# Side-chain choices for a thioredoxin minibinder

This site on bacterial thioredoxin mixes greasy and charged chemistry in a small space. A helix displays a methionine among arginines and a lysine, and the adjoining loops offer leucines and backbone groups. A binder must cover the nonpolar surface while accommodating the charges beside it.

Target sequence: MIELTKENFEQEVHQSKGVTFVDFWSDGCVPCKQLMPDVHAMAERHAGKAKFCSFNIDGARRVAMKEQVLGLPTMLIYIDGERKDSVTGSDLTINQIEEMVKKYI

Starting minibinder, 71 residues: DNMSPEDRRFLAQLVAQALRFLKRNPGASFQTRMRAFKRIVDRFARRHGLSAARAFRLLLALVKKMGRYLD

Co-folded model of the target and the binder:
């Protein structure tokens, strides 16, 4: 998965064509980190069908808020750089995340 | 943008309340800030009789705008 920073977010997400998936997480988010192995495995299963990215928001909360992330964990789908869909919640499951991704690949 | 003049006035009031929260709570976590912004919008929506859909659009606008005041 591509590691996003506040410096590369615009280039990697908003200037990208096709399907881009972003996993928003933080060091203090236990459910985010618990999902991470499953999210990485899902990204491998669909490699080449979308751009899969992760973004640690620590030190970059402004970027998350500009993207209208209302809480963590949050997974966003962008199409041609435009926000298209999201799933959010502390009880979010990998099945819910993958069901969202499959709608666009 | 497609925001009505009324919603722009509402957003300005919501921003003022959110800025006061941030000033009083400079160390608040991301989650605490998002919960506070939601409470601010929900209280505002009750006072002004706003639909749930309209309140949610204002919350999204508030969060996006408040990104300027963090970091």
């Amino acid at each position: 998965m591509i590691e996003l920073t506040k410096e590369n977010f615009e280039q990697e997400v908003h200037q990208s064509k096709g399907v881009t998936f972003v996993d928003f997480w933080s060091d203090g988010c236990v459910p985010c980190k618990q999902l991470m192995p499953d999210v990485h495995a899902m990204a491998e299963r669909h490699a080449g069908k979308a751009k899969f990215c992760s973004f640690n928001i620590d030190g970059a909360r402004r970027v998350a808020m500009k993207e209208q992330v209302l809480g963590l964990p949050t997974m966003l789908i962008y199409i041609d750089g435009e926000r298209k869909d999201s799933v959010t919640g502390s009880d979010l499951t990998i099945n819910q995340i993958e069901e969202m991704v499959k709608k666009y690949i | 943008d497609n925001m009505s003049p009324e919603d722009r006035r509402f957003l300005a009031q919501l921003v003022a309340q959110a800025l006061r929260f941030l000033k009083r709570n400079p160390g608040a976590s991301f989650q605490t800030r998002m919960r506070a912004f939601k409470r601010i919008v929900d209280r505002f929506a009750r006072r002004h009789g706003l639909s749930a859909a309209r309140a949610f659009r204002l919350l999204l606008a508030l969060v996006k705008k408040m990104g300027r005041y963090l970091d």

All structures and outcomes here are computed predictions, unverified by experiment. Each mutant is built on, and compared with, the incumbent, meaning the best design so far.

## 1. Phe30Leu

With Phe30Leu, the binder is predicted to bind far less readily. Phe30, in binder helix 2, nestles among target Ile57, Arg61, Ala64, Val69, Gly71 and Leu72. The mutant has no reliable placement, which suggests that leucine, though hydrophobic, cannot fill the space of the ring. Phe30 stays.

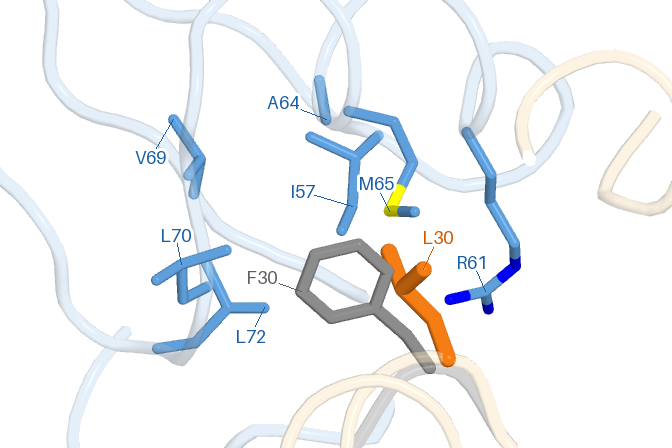
Phe30Leu near target Ile57, Arg61, Val69 and Leu72, with the old side chain gray, the new one orange and target residues blue. These views use one predicted model apiece and draw its polar contacts as dashes; the text goes by what most predictions agree on, which may be fewer bonds.

## 2. Leu70Val

Leu70Val modifies the binder, and its predicted affinity rises sharply. In the binder's terminal loop, leucine contacts target Met65 and makes a backbone hydrogen bond to Arg62. Valine gives up that bond but rests against target Arg61, Arg62 and Met65, while binder Val63 gains contact with target Gln68. The shorter side chain may seat the loop more snugly. This mutant becomes the incumbent.

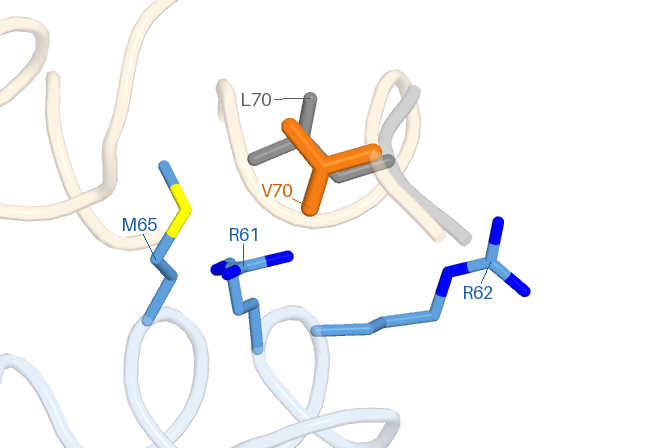
Binder Leu70Val beside target Arg61, Arg62 and Met65.

## 3. Leu59Met

Per the model, Leu59Met probably leaves recognition of the target intact. Either side chain reaches target Leu70 from binder helix 3, as suits hydrophobic residues of similar size. The backbone hydrogen bond from binder Leu60 to target Gln68 disappears at no evident net cost. The incumbent stands.

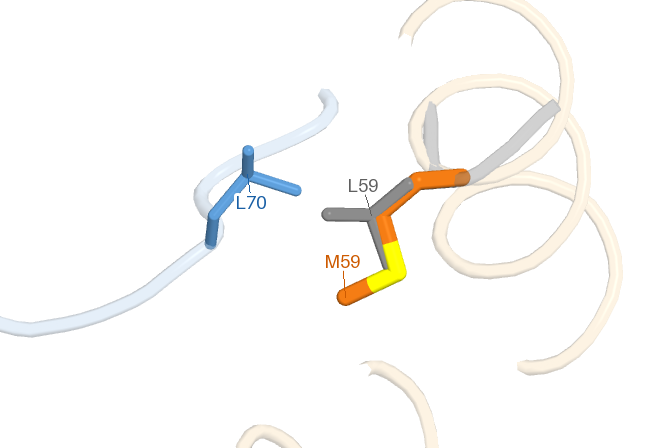
Leu59Met beside target Leu70.

## 4. Gln31Trp/Lys64Met

Carrying Gln31Trp/Lys64Met, the binder is expected to bind much less readily. In the incumbent, Gln31 of helix 2 hydrogen-bonds to the backbone of target Leu72, and Lys64 of helix 3 lies against target Lys66 and Gln68. The model cannot place the mutant with confidence. Tryptophan may crowd the target loop, or methionine may suit its polar surroundings poorly, but the effects cannot be separated. Neither change is kept.

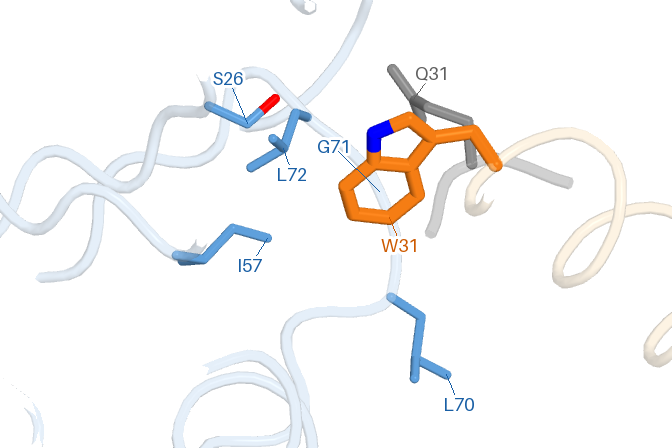
Gln31Trp near target Ser26, Ile57, Leu70, Gly71 and Leu72.

## 5. Leu60Lys

Leu60Lys alters the binder, and its computed affinity falls steeply. Leu60, in binder helix 3, contacts target Gln68 and Leu70 and bonds to Gln68 through its backbone. No dependable binding arrangement emerges with lysine, plausibly because a charge is costly to bury against target Leu70. Leu60 stays.

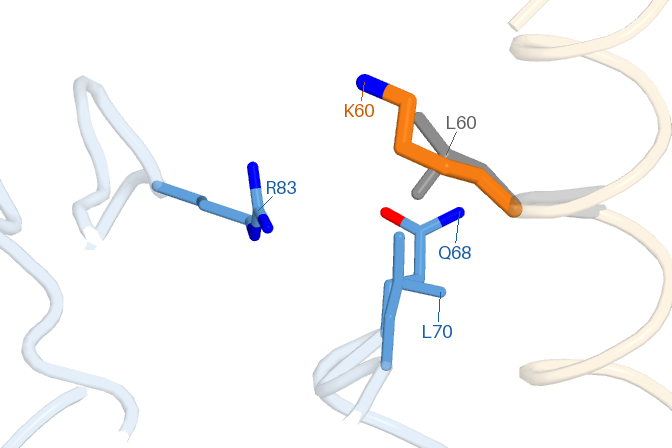
Leu60Lys laid onto the incumbent's pose, with target Gln68, Leu70 and Arg83.

## 6. Phe30Arg

Per the model, Phe30Arg probably impairs recognition severely. The incumbent's ring occupies a largely nonpolar hollow that now includes target Met65. Arginine would bring a positive charge into it, next to target Arg61, and the mutant's position is uncertain. Together with the leucine result, this suggests a need for both aromatic shape and nonpolar character. The change is dropped.

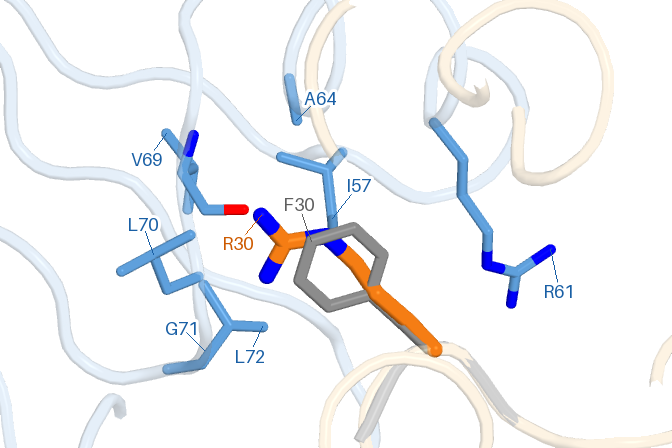
Phe30Arg laid onto the incumbent's pose, among target Ile57, Arg61, Ala64, Val69 and Leu72.

## 7. Phe56Met/Leu59Phe

With Phe56Met/Leu59Phe, the binder is predicted to engage the target far less readily. Both original residues meet target Leu70 from binder helix 3, and the mutant yields no trustworthy complex. Moving the aromatic bulk a turn along the helix may crowd that leucine, although neither change is tested alone. The incumbent stands.

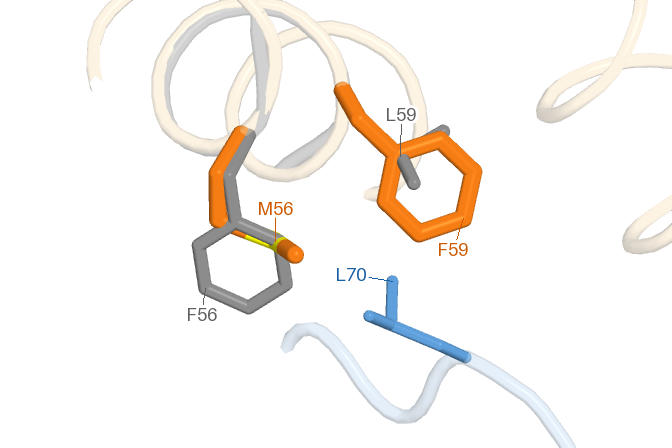
Phe56Met/Leu59Phe laid onto the incumbent's pose, beside target Leu70.

## 8. Arg33Ile

Through Arg33Ile, the binder's modelled affinity rises. Arg33, in binder helix 2, holds a positive charge near target Arg61, whereas isoleucine only grazes that residue. Relief of repulsion is the likely benefit, and it comes despite lost contacts between binder Val63 and target Gln68 and between binder Asp71 and target Arg62. The change is carried forward.

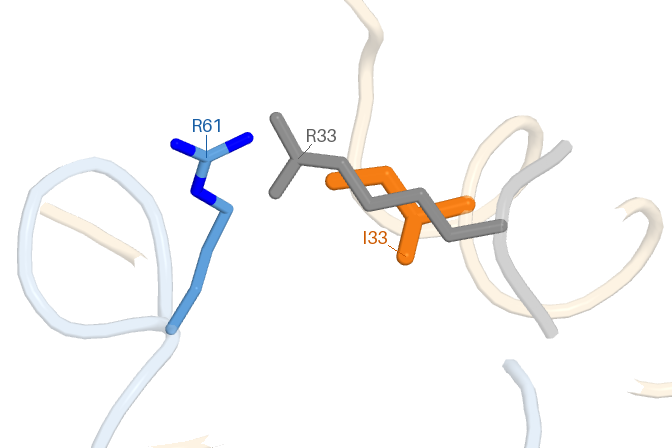
Arg33Ile beside target Arg61.

## 9. Gln31Asn/Arg68Asp

Per the model, Gln31Asn/Arg68Asp probably enhances recognition. Binder Asn31 keeps the hydrogen bond to the backbone of target Leu72 and also settles against that residue. In binder helix 3, Arg68 only brushes target Arg62, while Asp68 forms a salt bridge with target Lys66. Binder Ala28 loses its backbone hydrogen bond to target Arg61. Closer fit and complementary charge could both contribute, so neither change takes sole credit. Both enter the incumbent.

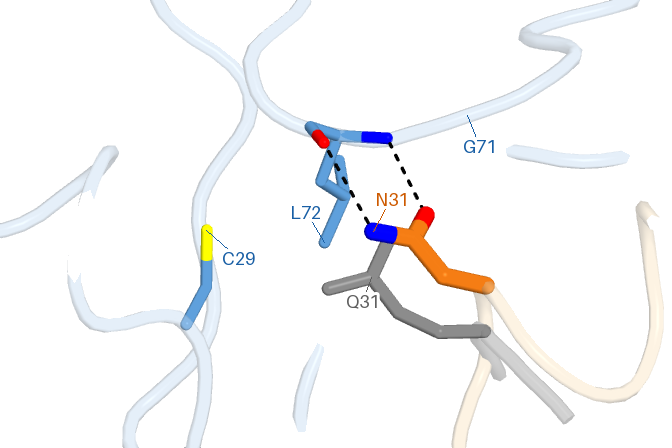
Gln31Asn near target Cys29, Gly71 and Leu72.

## 10. Phe56Val

Bearing Phe56Val, the binder is expected to bind about as before. The ring in helix 3 touches target Leu70, whereas valine makes no lasting contact. Binder Met34, Leu59, Leu60 and Val63 also surround that leucine, which may make the ring dispensable. The incumbent keeps Phe56.

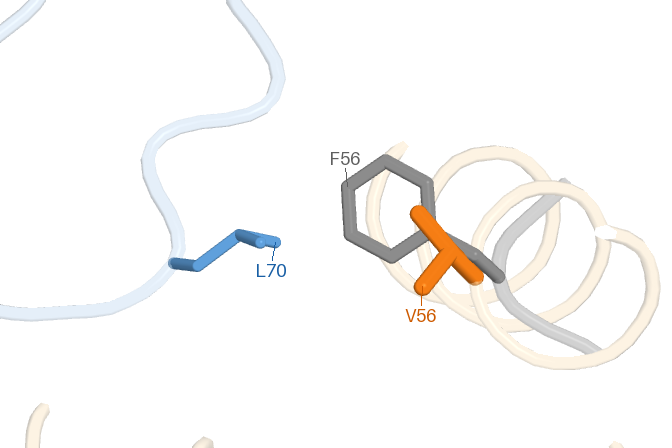
Phe56Val beside target Leu70.

## 11. Asp71His

Asp71His modifies the binder, and its predicted affinity holds steady. Asp71, the binder's terminal residue, hydrogen-bonds to the backbone of target Ala60, Arg61 and Arg62, lies against Ala60 and Arg61, and forms a salt bridge with Arg61. Histidine makes just a backbone-to-backbone bond with Arg61. Binder Ala28 regains its bond to that arginine, perhaps compensating. The change is not adopted.

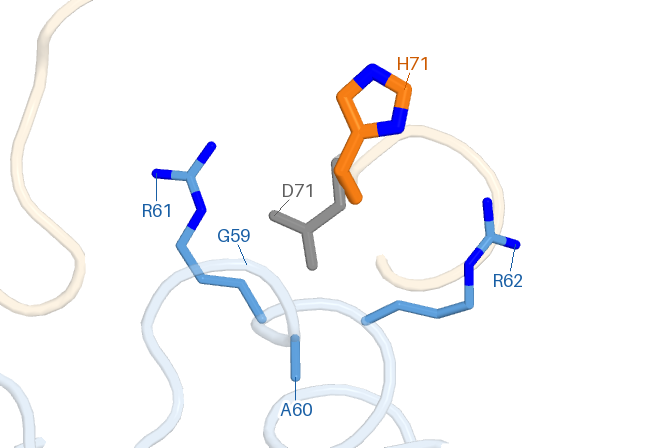
Asp71His near target Gly59, Ala60, Arg61 and Arg62.

## 12. Gly67Tyr

Per the model, Gly67Tyr probably weakens recognition greatly. Glycine in binder helix 3 scarcely reaches target Arg62, Met65 and Lys66, while tyrosine presses against them. Binder Ala28 and Val70 gain backbone hydrogen bonds to target Arg61. However, binder Leu60 loses its bond to target Gln68, and binder Lys64 parts from target Lys66 and Gln68. The ring may wedge the helix away, outweighing the added contacts. Gly67 stays.

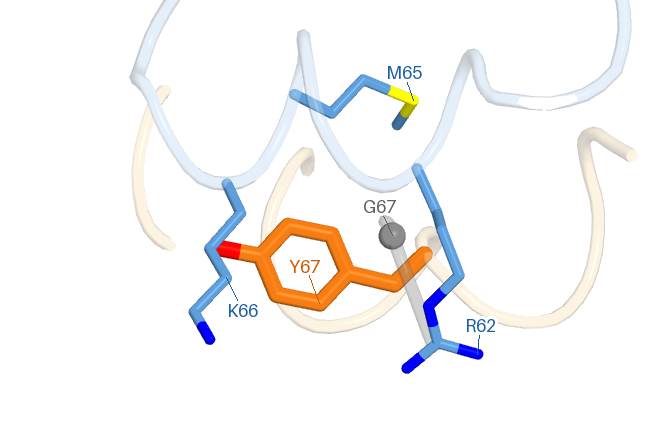
Gly67Tyr beside target Arg62, Met65 and Lys66.

## 13. Asp71Asn

With Asp71Asn, the binder is predicted to bind much as before. Like histidine, asparagine exchanges the terminal salt bridge and hydrogen-bond network for a backbone-to-backbone bond with target Arg61, and binder Ala28 again bonds to that arginine. The terminal side chain's charge therefore appears optional. The incumbent stands.

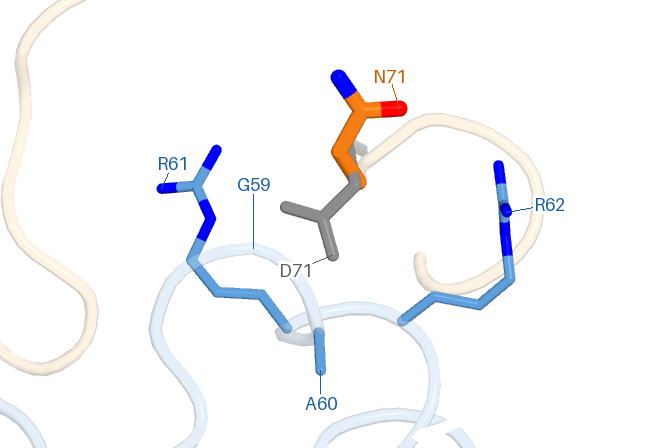
Asp71Asn near target Gly59, Ala60, Arg61 and Arg62.

## 14. Asp71Trp

Through Asp71Trp, the binder's computed affinity falls. Tryptophan replaces the aspartate's polar bonds with packing against target Arg61 and Met65. Binder Ala28 and Tyr69 gain backbone hydrogen bonds to target Arg61 and Arg62, respectively, but binder Val70 loses its hold on target Arg61, Arg62 and Met65. The large indole seems to displace the valine, which histidine and asparagine leave in place. The change is dropped.

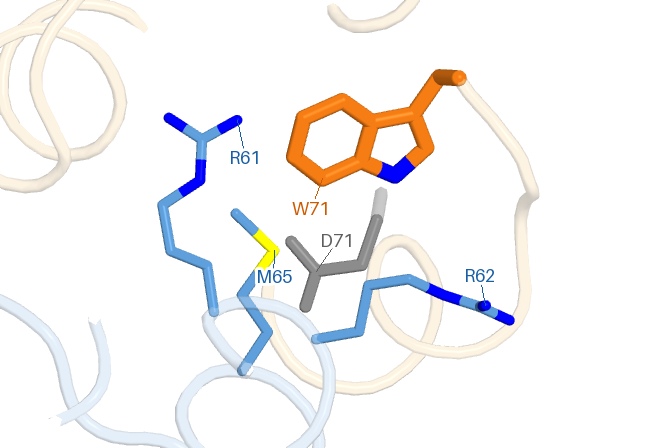
Asp71Trp with the incumbent laid onto the mutant's pose, near target Arg61, Arg62 and Met65.

## 15. Lys64Arg

Per the model, Lys64Arg probably preserves recognition. From binder helix 3, both residues lie along target Lys66 and Gln68, consistent with one long, basic side chain standing in for another. The incumbent keeps Lys64.

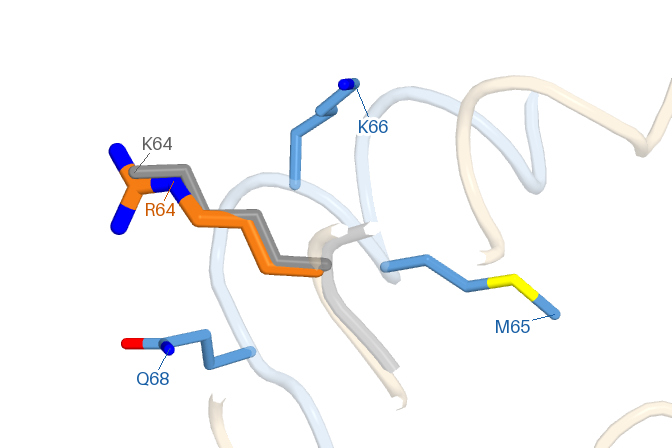
Lys64Arg beside target Met65, Lys66 and Gln68.

## 16. Ala28Met

Carrying Ala28Met, the binder is expected to bind about as readily as before. Either residue in this binder loop only skims target Arg61, so the longer side chain apparently finds nothing more to cover. Ala28 stays.

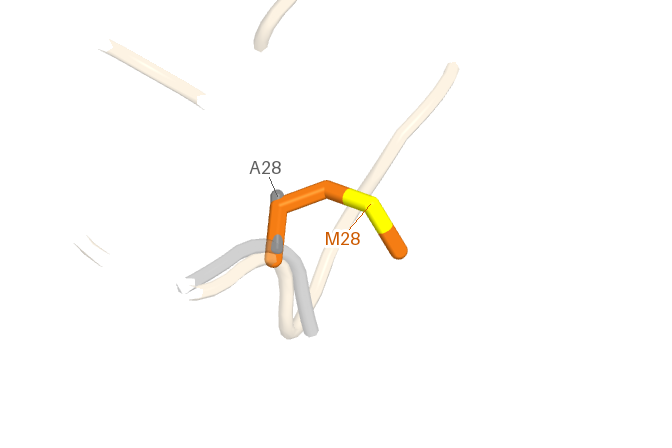
Ala28Met, with no target residue close enough to be drawn.

## The resulting design

The best design overall is mutant 9, which carries Gln31Asn/Arg33Ile/Arg68Asp/Leu70Val. It is predicted to be far better than the start, and its interface is modelled with confidence.

Final sequence: DNMSPEDRRFLAQLVAQALRFLKRNPGASFNTIMRAFKRIVDRFARRHGLSAARAFRLLLALVKKMGDYVD

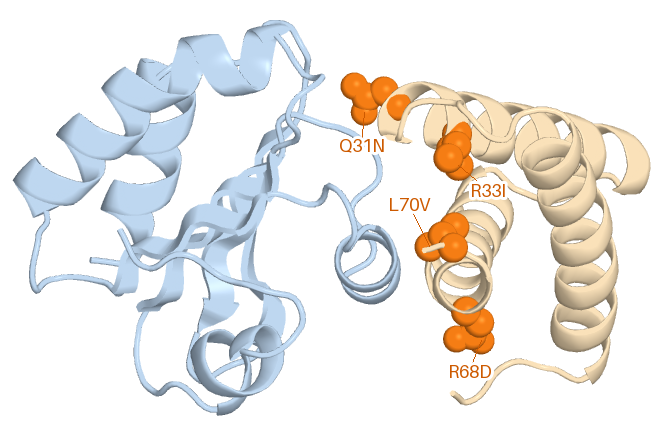
The whole final complex, with the target pale blue, the binder pale orange and side chains that differ from the start as orange spheres.

## What this target wants

The predictions favor a nonpolar core: an aromatic Phe30 in the hollow lined by target Ile57, Val69 and Leu72, and a hydrophobic Leu60 against target Leu70. Binder Met34 and Val63 cover target Met65 and Leu70, though neither is varied. At binder position 70, compact valine is strongly preferred to leucine.

Around that core, they favor a neutral residue at binder position 33 and, as a pair, Asn31 bonding to the target backbone and Asp68 facing target Lys66. Binder positions 28, 56, 59, 64 and 71 tolerate some substitutions without gain. The changes to avoid are leucine at binder position 30, positive charge at 30 or 60, bulky rings such as tyrosine at 67 or tryptophan at 71, and the combinations Gln31Trp/Lys64Met and Phe56Met/Leu59Phe.